# Mutating a minibinder against the thioesterase PaaI

The target was the bacterial hydroxyphenylacetyl-CoA thioesterase PaaI.

Target sequence: MTDVQPVPTDPQALAEAVTAAMWSRDRTAQSLGMRIESVGPGRATVRMTVRGDMVNGHHICHGGLIFTLADTAFAYACNAYNRNTVASGCNIDFVATGREGDTLQAEAVERTLAGRTGVYDVTVRDSAGNTIALFRGKSYRISGEVIAGLAAENA

Starting minibinder: GLELTEEEFAETERAFIALLEMYGPRLLFKTAARLARRMDPKNPDSPYMRLVRRLAREAEGMDLDGLRALVRRMFREFRRIQRAQQRARRQ

Modelled complex:
């Protein structure tokens, strides 16, 4: 009989599994053509190309869609530990315009976790690296796991 | 060990399909082993773990459609193993 060696804890693999599970149900992000570029514990990077149906008459991306992109990156970052986590509040500052045809990237980074709450900063940039928006999200952990049966990670 | 409801099995199976589709097979069996260990943590050669090892060997060379079918088979067998263990405990 051959013993199975224990598989070590892998927070990165867990973050990727959680991301896949969330993505499979994320009709909003998929309908907006978003793609998950990378994830890890407390972080996520999401991109979205500004389509013609996302702009106003000046070919400027609607701010609500920039918010949705930032909020999506925030959601994947804060849930990456496999603990069900919701937003309790957020703010966005629009710094520059997003142009039709450009690819916007939102990078979410955890700043702190304390008990059930976390703070995440998201920067939205265009393809040239210019800052488009700054977003701060406050997260709240609720009961349960995103994927039942996979152990949650603590921060 | 961990026991899953039918709803949790279905959700977890969908998550494994999504994991396969998004990241390919490289994480599939590592994640399956993580789950199998949770389902029977006191026995490193549990029926769950033996199943995962067997399916990992069978997966060599499979295309994506084959791997999807293999994930679905794995979760059918996980359910069967859990029911058998539950029956044994009630005896």
């Amino acid at each position: 009989m051959t013993d199975v060696q224990p598989v070590p804890t892998d927070p990165q693999a867990l973050a990727e599994a959680v991301t896949a599970a969330m993505w499979s149900r994320d009709r909003t992000a998929q309908s907006l053509g978003m793609r998950i570029e990378s994830v890890g514990p407390g972080r996520a990077t999401v991109r979205m190309t500004v389509r013609g149906d996302m702009v106003n008459g000046h070919h400027i991306c609607h701010g609500g869609l920039i918010f949705t992109l930032a909020d999506t990156a925030f959601a994947y970052a804060c849930n990456a530990y496999n603990r069900n986590t919701v937003a309790s509040g957020c703010n966005i500052d629009f710094v520059a315009t997003g142009r039709e045809g450009d690819t916007l990237q939102a990078e979410a980074v955890e700043r702190t976790l304390a008990g059930r709450t976390g703070v995440y900063d998201v920067t939205v940039r265009d393809s040239a690296g210019n800052t488009i928006a700054l977003f701060r999200g406050k997260s709240y952990r609720i009961s349960g796991e995103v994927i039942a049966g996979l152990a949650a990670e603590n921060a | 060990g961990l026991e899953l409801t039918e709803e949790e099995f279905a959700e977890t199976e969908r998550a494994f399909i999504a994991l396969l589709e998004m990241y390919g097979p490289r994480l599939l069996f590592k994640t399956a082993a993580r789950l199998a260990r949770r389902m029977d943590p006191k026995n490193p050669d549990s029926p769950y773990m033996r199943l995962v090892r067997r399916l990992a060997r069978e997966a060599e060379g499979m295309d994506l459609d084959g791997l999807r079918a293999l994930v679905r088979r794995m979760f059918r067998e996980f359910r069967r193993i859990q029911r058998a263990q539950q029956r044994a405990r009630r005896q």

All structures and outcomes here were computed from predicted models of the binding interface, and none was measured.

## 1. E11I

The E11I mutant ranked worse than the starting design, which remained the running best. Glu11, in the binder's first helix, had formed a salt bridge with the target's Arg25. With isoleucine, the binder could not be placed reliably, so any explanation is tentative, but a greasy side chain may have been a poor match for this polar spot.

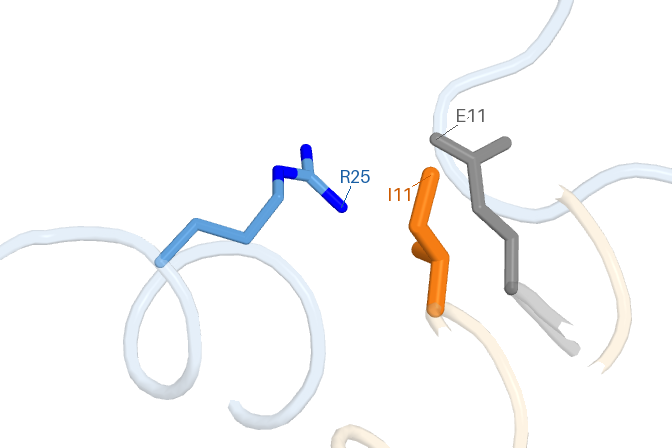
E11I near the target's Arg25, with the old side chain in gray, the new one in orange and the target in blue. Each close-up shows one of several predicted models, with close polar atoms joined by dashes; the text counts only contacts that most of the models share.

## 2. T31M

T31M scored far above the starting design and became the running best. Thr31, in the binder's second helix, had touched only the target's Leu150. Methionine kept that contact and also reached Ala13, Leu14 and Ala17 on a target helix. Its long, flexible, nonpolar side chain probably filled a hydrophobic space that threonine could not span. Elsewhere, the binder's Phe16 came against the target's Leu150, while the binder's Leu4 and Ala15 lost contact with the target's Ala148 and Ala21, respectively.

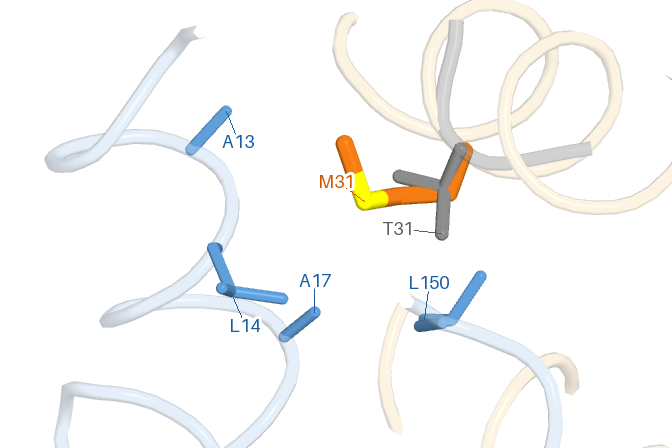
T31M among the target's Ala13, Leu14, Ala17 and Leu150.

## 3. E8M/K30H

The double mutant E8M/K30H ranked about level with the running best and was not kept. In the binder's first helix, Met8 rested against the target's Ala148 just as glutamate had. In the second, Lys30 had touched the target's Asp10, whereas histidine hydrogen-bonded to it and also met the target's Val7. Together, the mutations seem to have traded one adequate set of contacts for another.

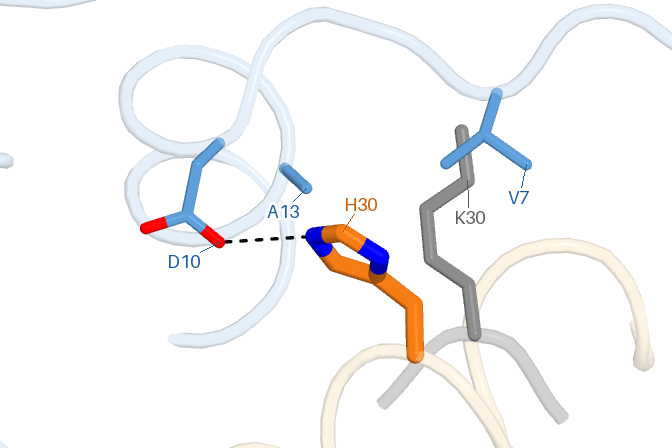
K30H beside the target's Val7, Asp10 and Ala13.

## 4. R34G

R34G was predicted to be severely damaging. From the binder's second helix, Arg34 had lain against the target's Leu14, Leu150 and Ala151, hydrogen-bonded to the Ala151 backbone and formed a salt bridge with Glu153. Glycine only grazed the target's Val7. The binder's Arg37 picked up contacts with the target's Pro6 and the Val7 backbone, but these apparently could not replace a side chain that supplied both packing and charge. Glycine may also have loosened the helix.

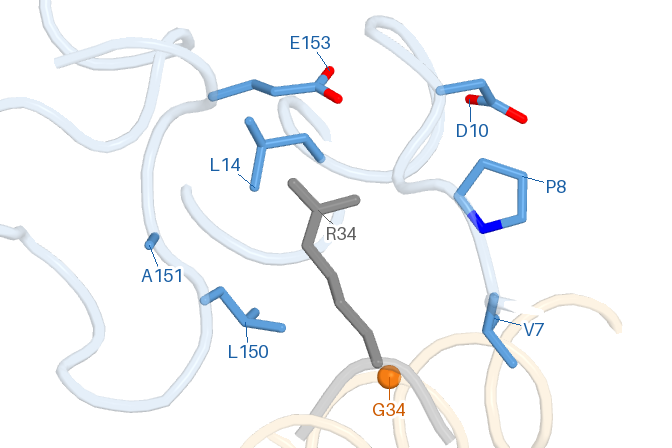
R34G with target residues including Val7, Leu14, Leu150, Ala151 and Glu153.

## 5. A18H/L35Q

Combined, A18H/L35Q ranked far worse than the running best. The binder's Ala18 had sat against the target's Ala20, and its Leu35 against Gly149 in a target loop. The mutant gave no trustworthy binding arrangement. Histidine may have been too bulky for a close approach between helices, or glutamine too polar to stand in for leucine, but the two effects could not be separated.

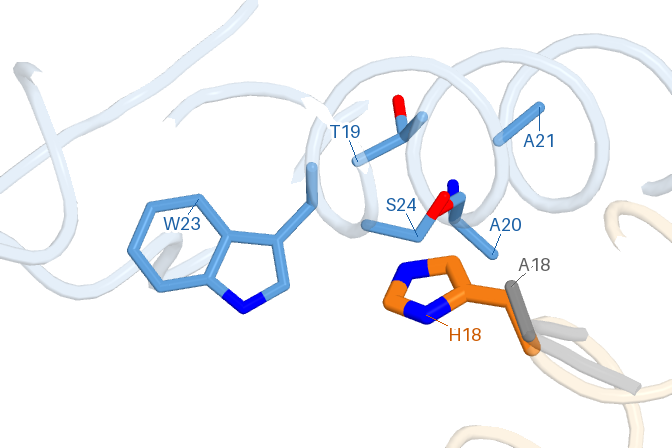
A18H, with the mutant laid onto the earlier design's pose, near the target's Thr19, Ala20, Ala21, Trp23 and Ser24.

## 6. L19Y

L19Y scored far below the running best. Leu19, in the binder's first helix, had been in contact with the target's Ala17, and with tyrosine the model no longer settled on a dependable complex. A small alanine lets a partner helix come close, so a plausible reading is that there was too little room for an aromatic ring.

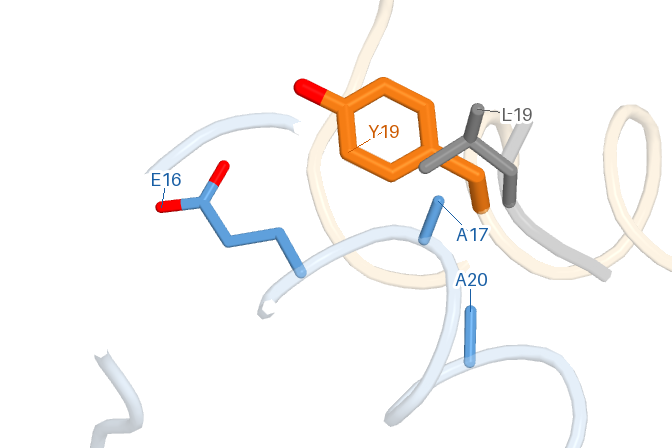
L19Y opposite the target's Glu16, Ala17 and Ala20.

## 7. T12L/M22F

The T12L/M22F mutant ranked worse and was set aside. Both positions lay in the binder's first helix. Leu12, like threonine before it, only skimmed the target's Ile147 and Ala148. Met22 had nestled among the target's Thr19, Ala20, Trp23 and Ile36, and phenylalanine kept all but Thr19. The binder's Glu8 also lost touch with the target's Ala148. A rigid ring may have followed this surface less well than methionine, although neither mutation was tested alone.

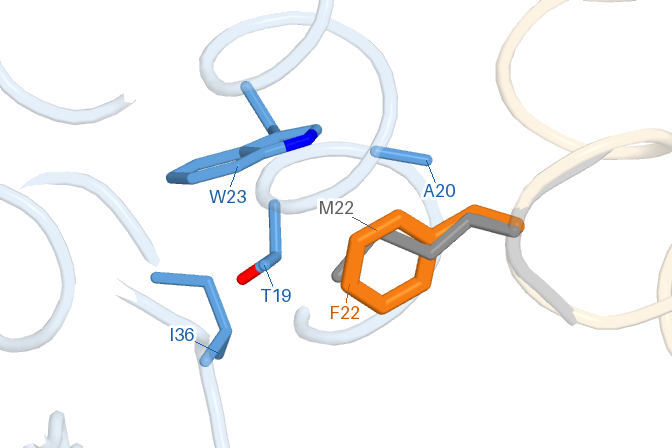
M22F against the target's Thr19, Ala20, Trp23 and Ile36.

## 8. R34D

With R34D, the design fell far below the running best. Aspartate made a hydrogen bond to the target's Thr9 but gave up arginine's contacts with Leu14, Leu150, Ala151 and Glu153. The salt bridge between the binder's Arg38 and the target's Glu145 disappeared too. Taken with R34G, this suggested that the position needed reach and positive charge, and a short acid offered neither.

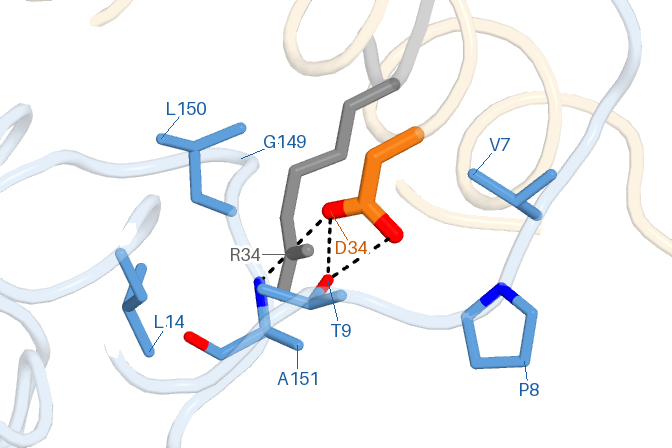
R34D with target residues including Thr9, Leu14, Leu150 and Ala151.

## 9. L19I

L19I was predicted to be strongly advantageous, and it joined T31M in the running best. The contacts did not explain the gain: isoleucine touched the target's Ala17 just as leucine had, and the binder's Arg26 actually lost its salt bridge to the target's Glu16. Isoleucine branches closer to the backbone than leucine, so it may have fitted the same volume more snugly between the helices.

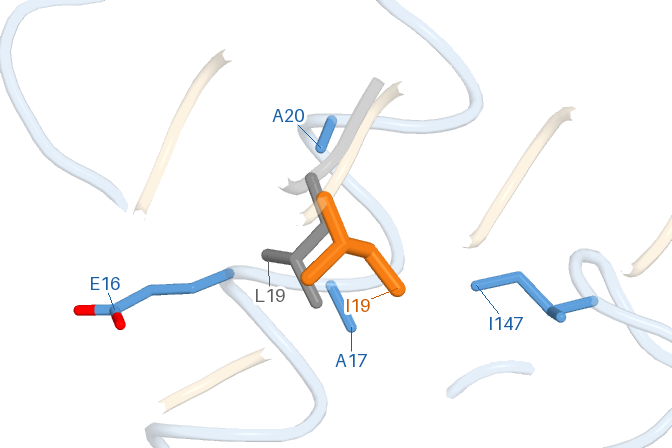
L19I with the target's Glu16, Ala17, Ala20 and Ile147.

## 10. L27K

L27K ranked worse than the new running best. Leu27, in the binder's second helix, had leaned on the target's Ala13 and Glu16. Lysine stayed against Ala13 and formed a salt bridge with Glu16. Pairing charges at an interface means stripping water from both, and here the bridge probably did not repay that cost and the loss of leucine's nonpolar fit.

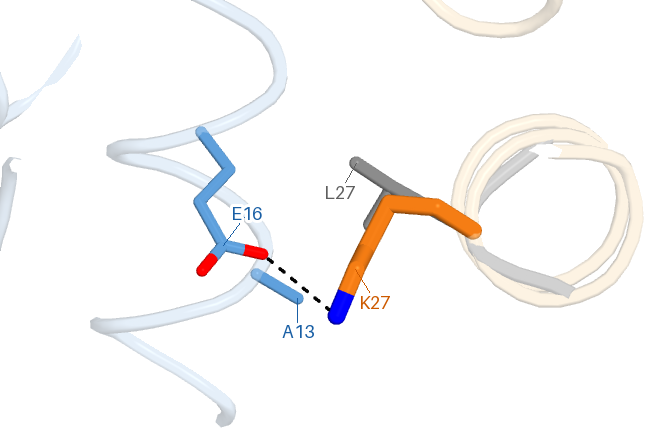
L27K, with the old binder laid onto the new pose, beside the target's Ala13 and Glu16.

## 11. E11S/M39K

E11S/M39K scored above the running best, and both mutations were carried forward. Neither position 11 in the binder's first helix nor position 39 in its second held a consistent contact with the target, either just before or after the change. The contacts therefore left the gain unexplained. Both mutations made the binder's net charge more positive, which might have suited the acidic residues around the site, but neither could be credited individually.

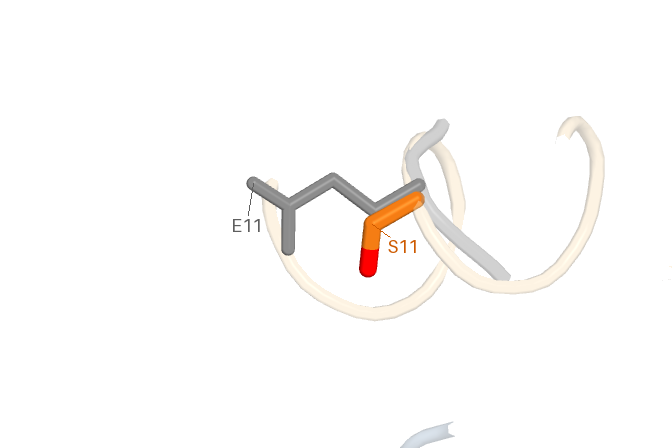
E11S, with no target residue close enough to be drawn.

## 12. I19W

I19W ranked far worse than the running best. Where the binder's Ile19 had touched only the target's Ala17, tryptophan spread across Ala13, Glu16, Ala17 and Ala20. Meanwhile the binder's Leu27, Met31 and Arg34 lost their contacts with the target's Glu16, Ala17 and Leu14, respectively. The large ring seems to have crowded its neighbors off the target, in keeping with the poor result for tyrosine here.

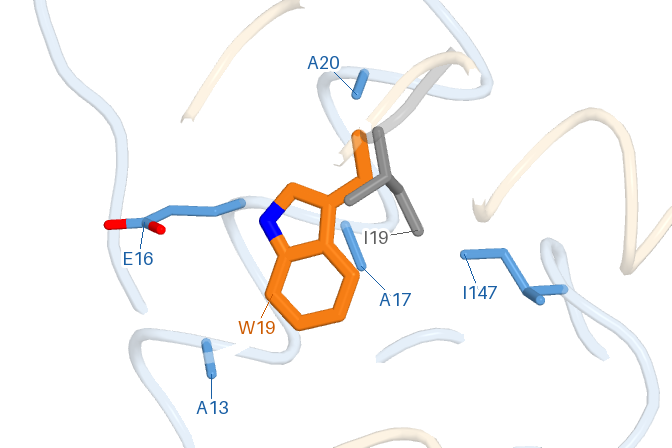
I19W amid the target's Ala13, Glu16, Ala17, Ala20 and Ile147.

## 13. L27F

The L27F mutation was predicted to be highly damaging. Phenylalanine kept leucine's contacts with the target's Ala13 and Glu16 and added Ala17. However, the binder's Met22, Met31 and Arg38 parted from the target's Ile36, Leu14 and Gly149, respectively. As at position 19, an aromatic ring probably gained local contact at the expense of the wider fit.

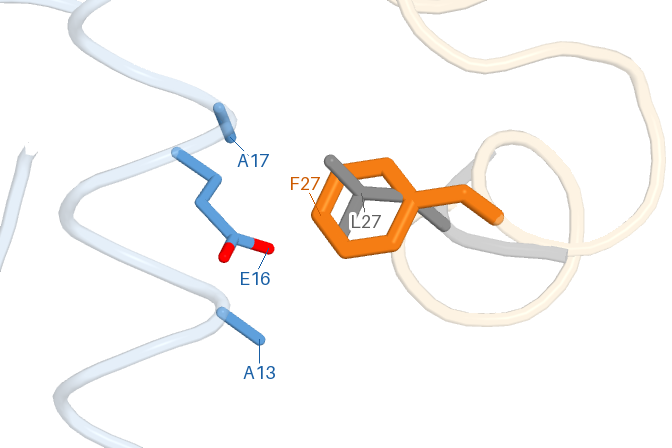
L27F next to the target's Ala13, Glu16 and Ala17.

## 14. K30A/M31I

K30A/M31I scored below the running best. Alanine removed the salt bridge from the binder's Lys30 to the target's Asp10. Ile31 still met the target's Ala13, Ala17 and Leu150 but no longer reached Leu14. The binder's hold on the nearby target loop also thinned, as its Phe16 left Leu150 and its Arg34 and Arg38 lost hydrogen bonds to the loop's backbone. The missing charge, the shorter side chain at position 31 or both could have been responsible.

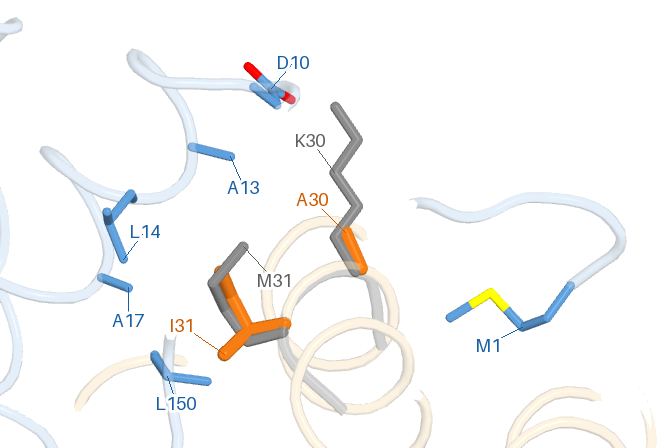
M31I and K30A with target residues including Asp10, Ala13, Leu14, Ala17 and Leu150.

## 15. T12S

T12S was predicted to be tolerated, leaving the running best unchanged. In that design, the binder's Thr12 touched the target's Ile147 and hydrogen-bonded to the backbone of Ala148. Serine kept the hydroxyl and its hydrogen bond but lost the Ile147 contact, suggesting that threonine's extra methyl group contributed little.

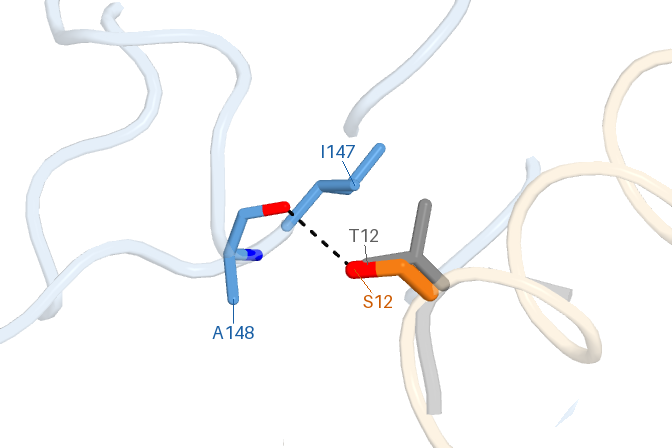
T12S beside the target's Ile147 and Ala148.

## 16. P25K

P25K made no appreciable difference to the ranking and was not carried forward. Neither proline nor lysine at this position in the binder's second helix made lasting contact with the target, which probably explains why such different side chains were interchangeable.

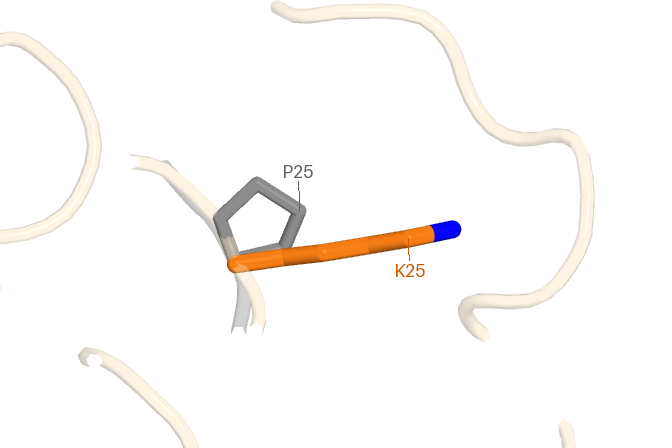
P25K, with no target residue near enough to appear.

## 17. A15S

The A15S mutant scored about the same as the running best, so alanine stayed. Either residue, projecting from the binder's first helix, touched the target's Ile147, and serine was presumably small enough to fit the same space. The binder's Arg38 lost its hydrogen bond to the backbone of the target's Gly149 without an evident penalty.

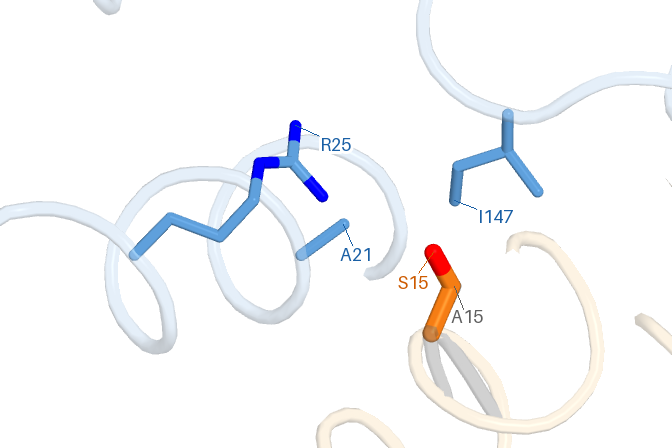
A15S near the target's Ala21, Arg25 and Ile147.

## 18. G1D/I19L

G1D/I19L ranked worse than the running best. The binder's first residue had no stable target contact as either glycine or aspartate. Leu19 touched the target's Ala17 as isoleucine had. The binder's Arg26 regained its salt bridge with the target's Glu16, while its Arg38 lost the hydrogen bond to the target's Gly149. The return to leucine was the likelier cause, since L19I alone had been so favorable, though a contribution from Asp1 could not be excluded.

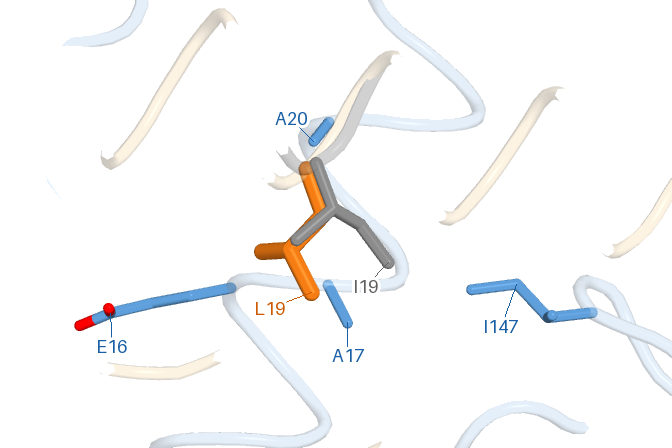
I19L with the target's Glu16, Ala17, Ala20 and Ile147.

## The best design

The best design overall was mutant 11, which carried E11S/L19I/T31M/M39K. It ranked far better than the start, and its interface was predicted with confidence.

Final sequence: GLELTEEEFASTERAFIAILEMYGPRLLFKMAARLARRKDPKNPDSPYMRLVRRLAREAEGMDLDGLRALVRRMFREFRRIQRAQQRARRQ

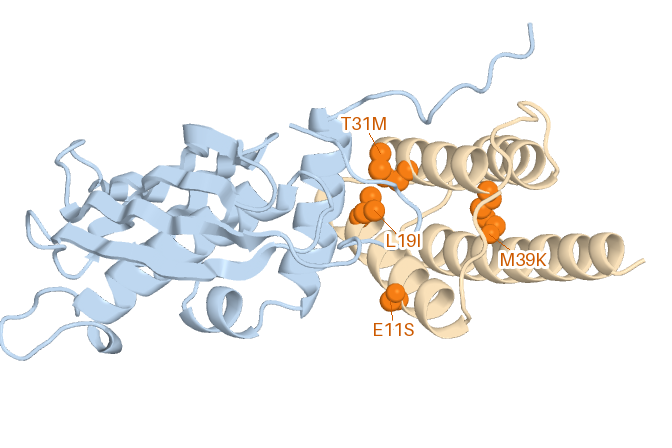
The whole final complex, with the target in pale blue, the binder in pale orange and the side chains that differ from the start as orange spheres.

## What PaaI wants from a binder

The predictions favored a nonpolar, non-aromatic core against the target helix running from Ala13 to Ala20. On the binder, that meant isoleucine at 19, leucine at 27 and methionine at 31, which was long enough to reach both Leu14 and Leu150 of the target. Keeping the binder's Ala18, Met22, Lys30 and Leu35 also looked prudent, although these were changed only in double mutants, and histidine at 30 was tolerated in one.

Beside that core, the models favored arginine at binder position 34, lying along the target's Leu14 and Leu150 and pairing with Glu153. The binder's Lys30 and Arg38 added salt bridges to the target's Asp10 and Glu145. Binder positions 12 and 15 accepted serine, position 25 accepted lysine, and Ser11 with Lys39 helped as a pair.

The predictions argued against aromatic rings at binder positions 19 and 27, lysine at 27, glycine or aspartate at 34, and isoleucine at 11. They favored side chains that fitted the available space and left their neighbors in place over those that simply added a contact or a salt bridge.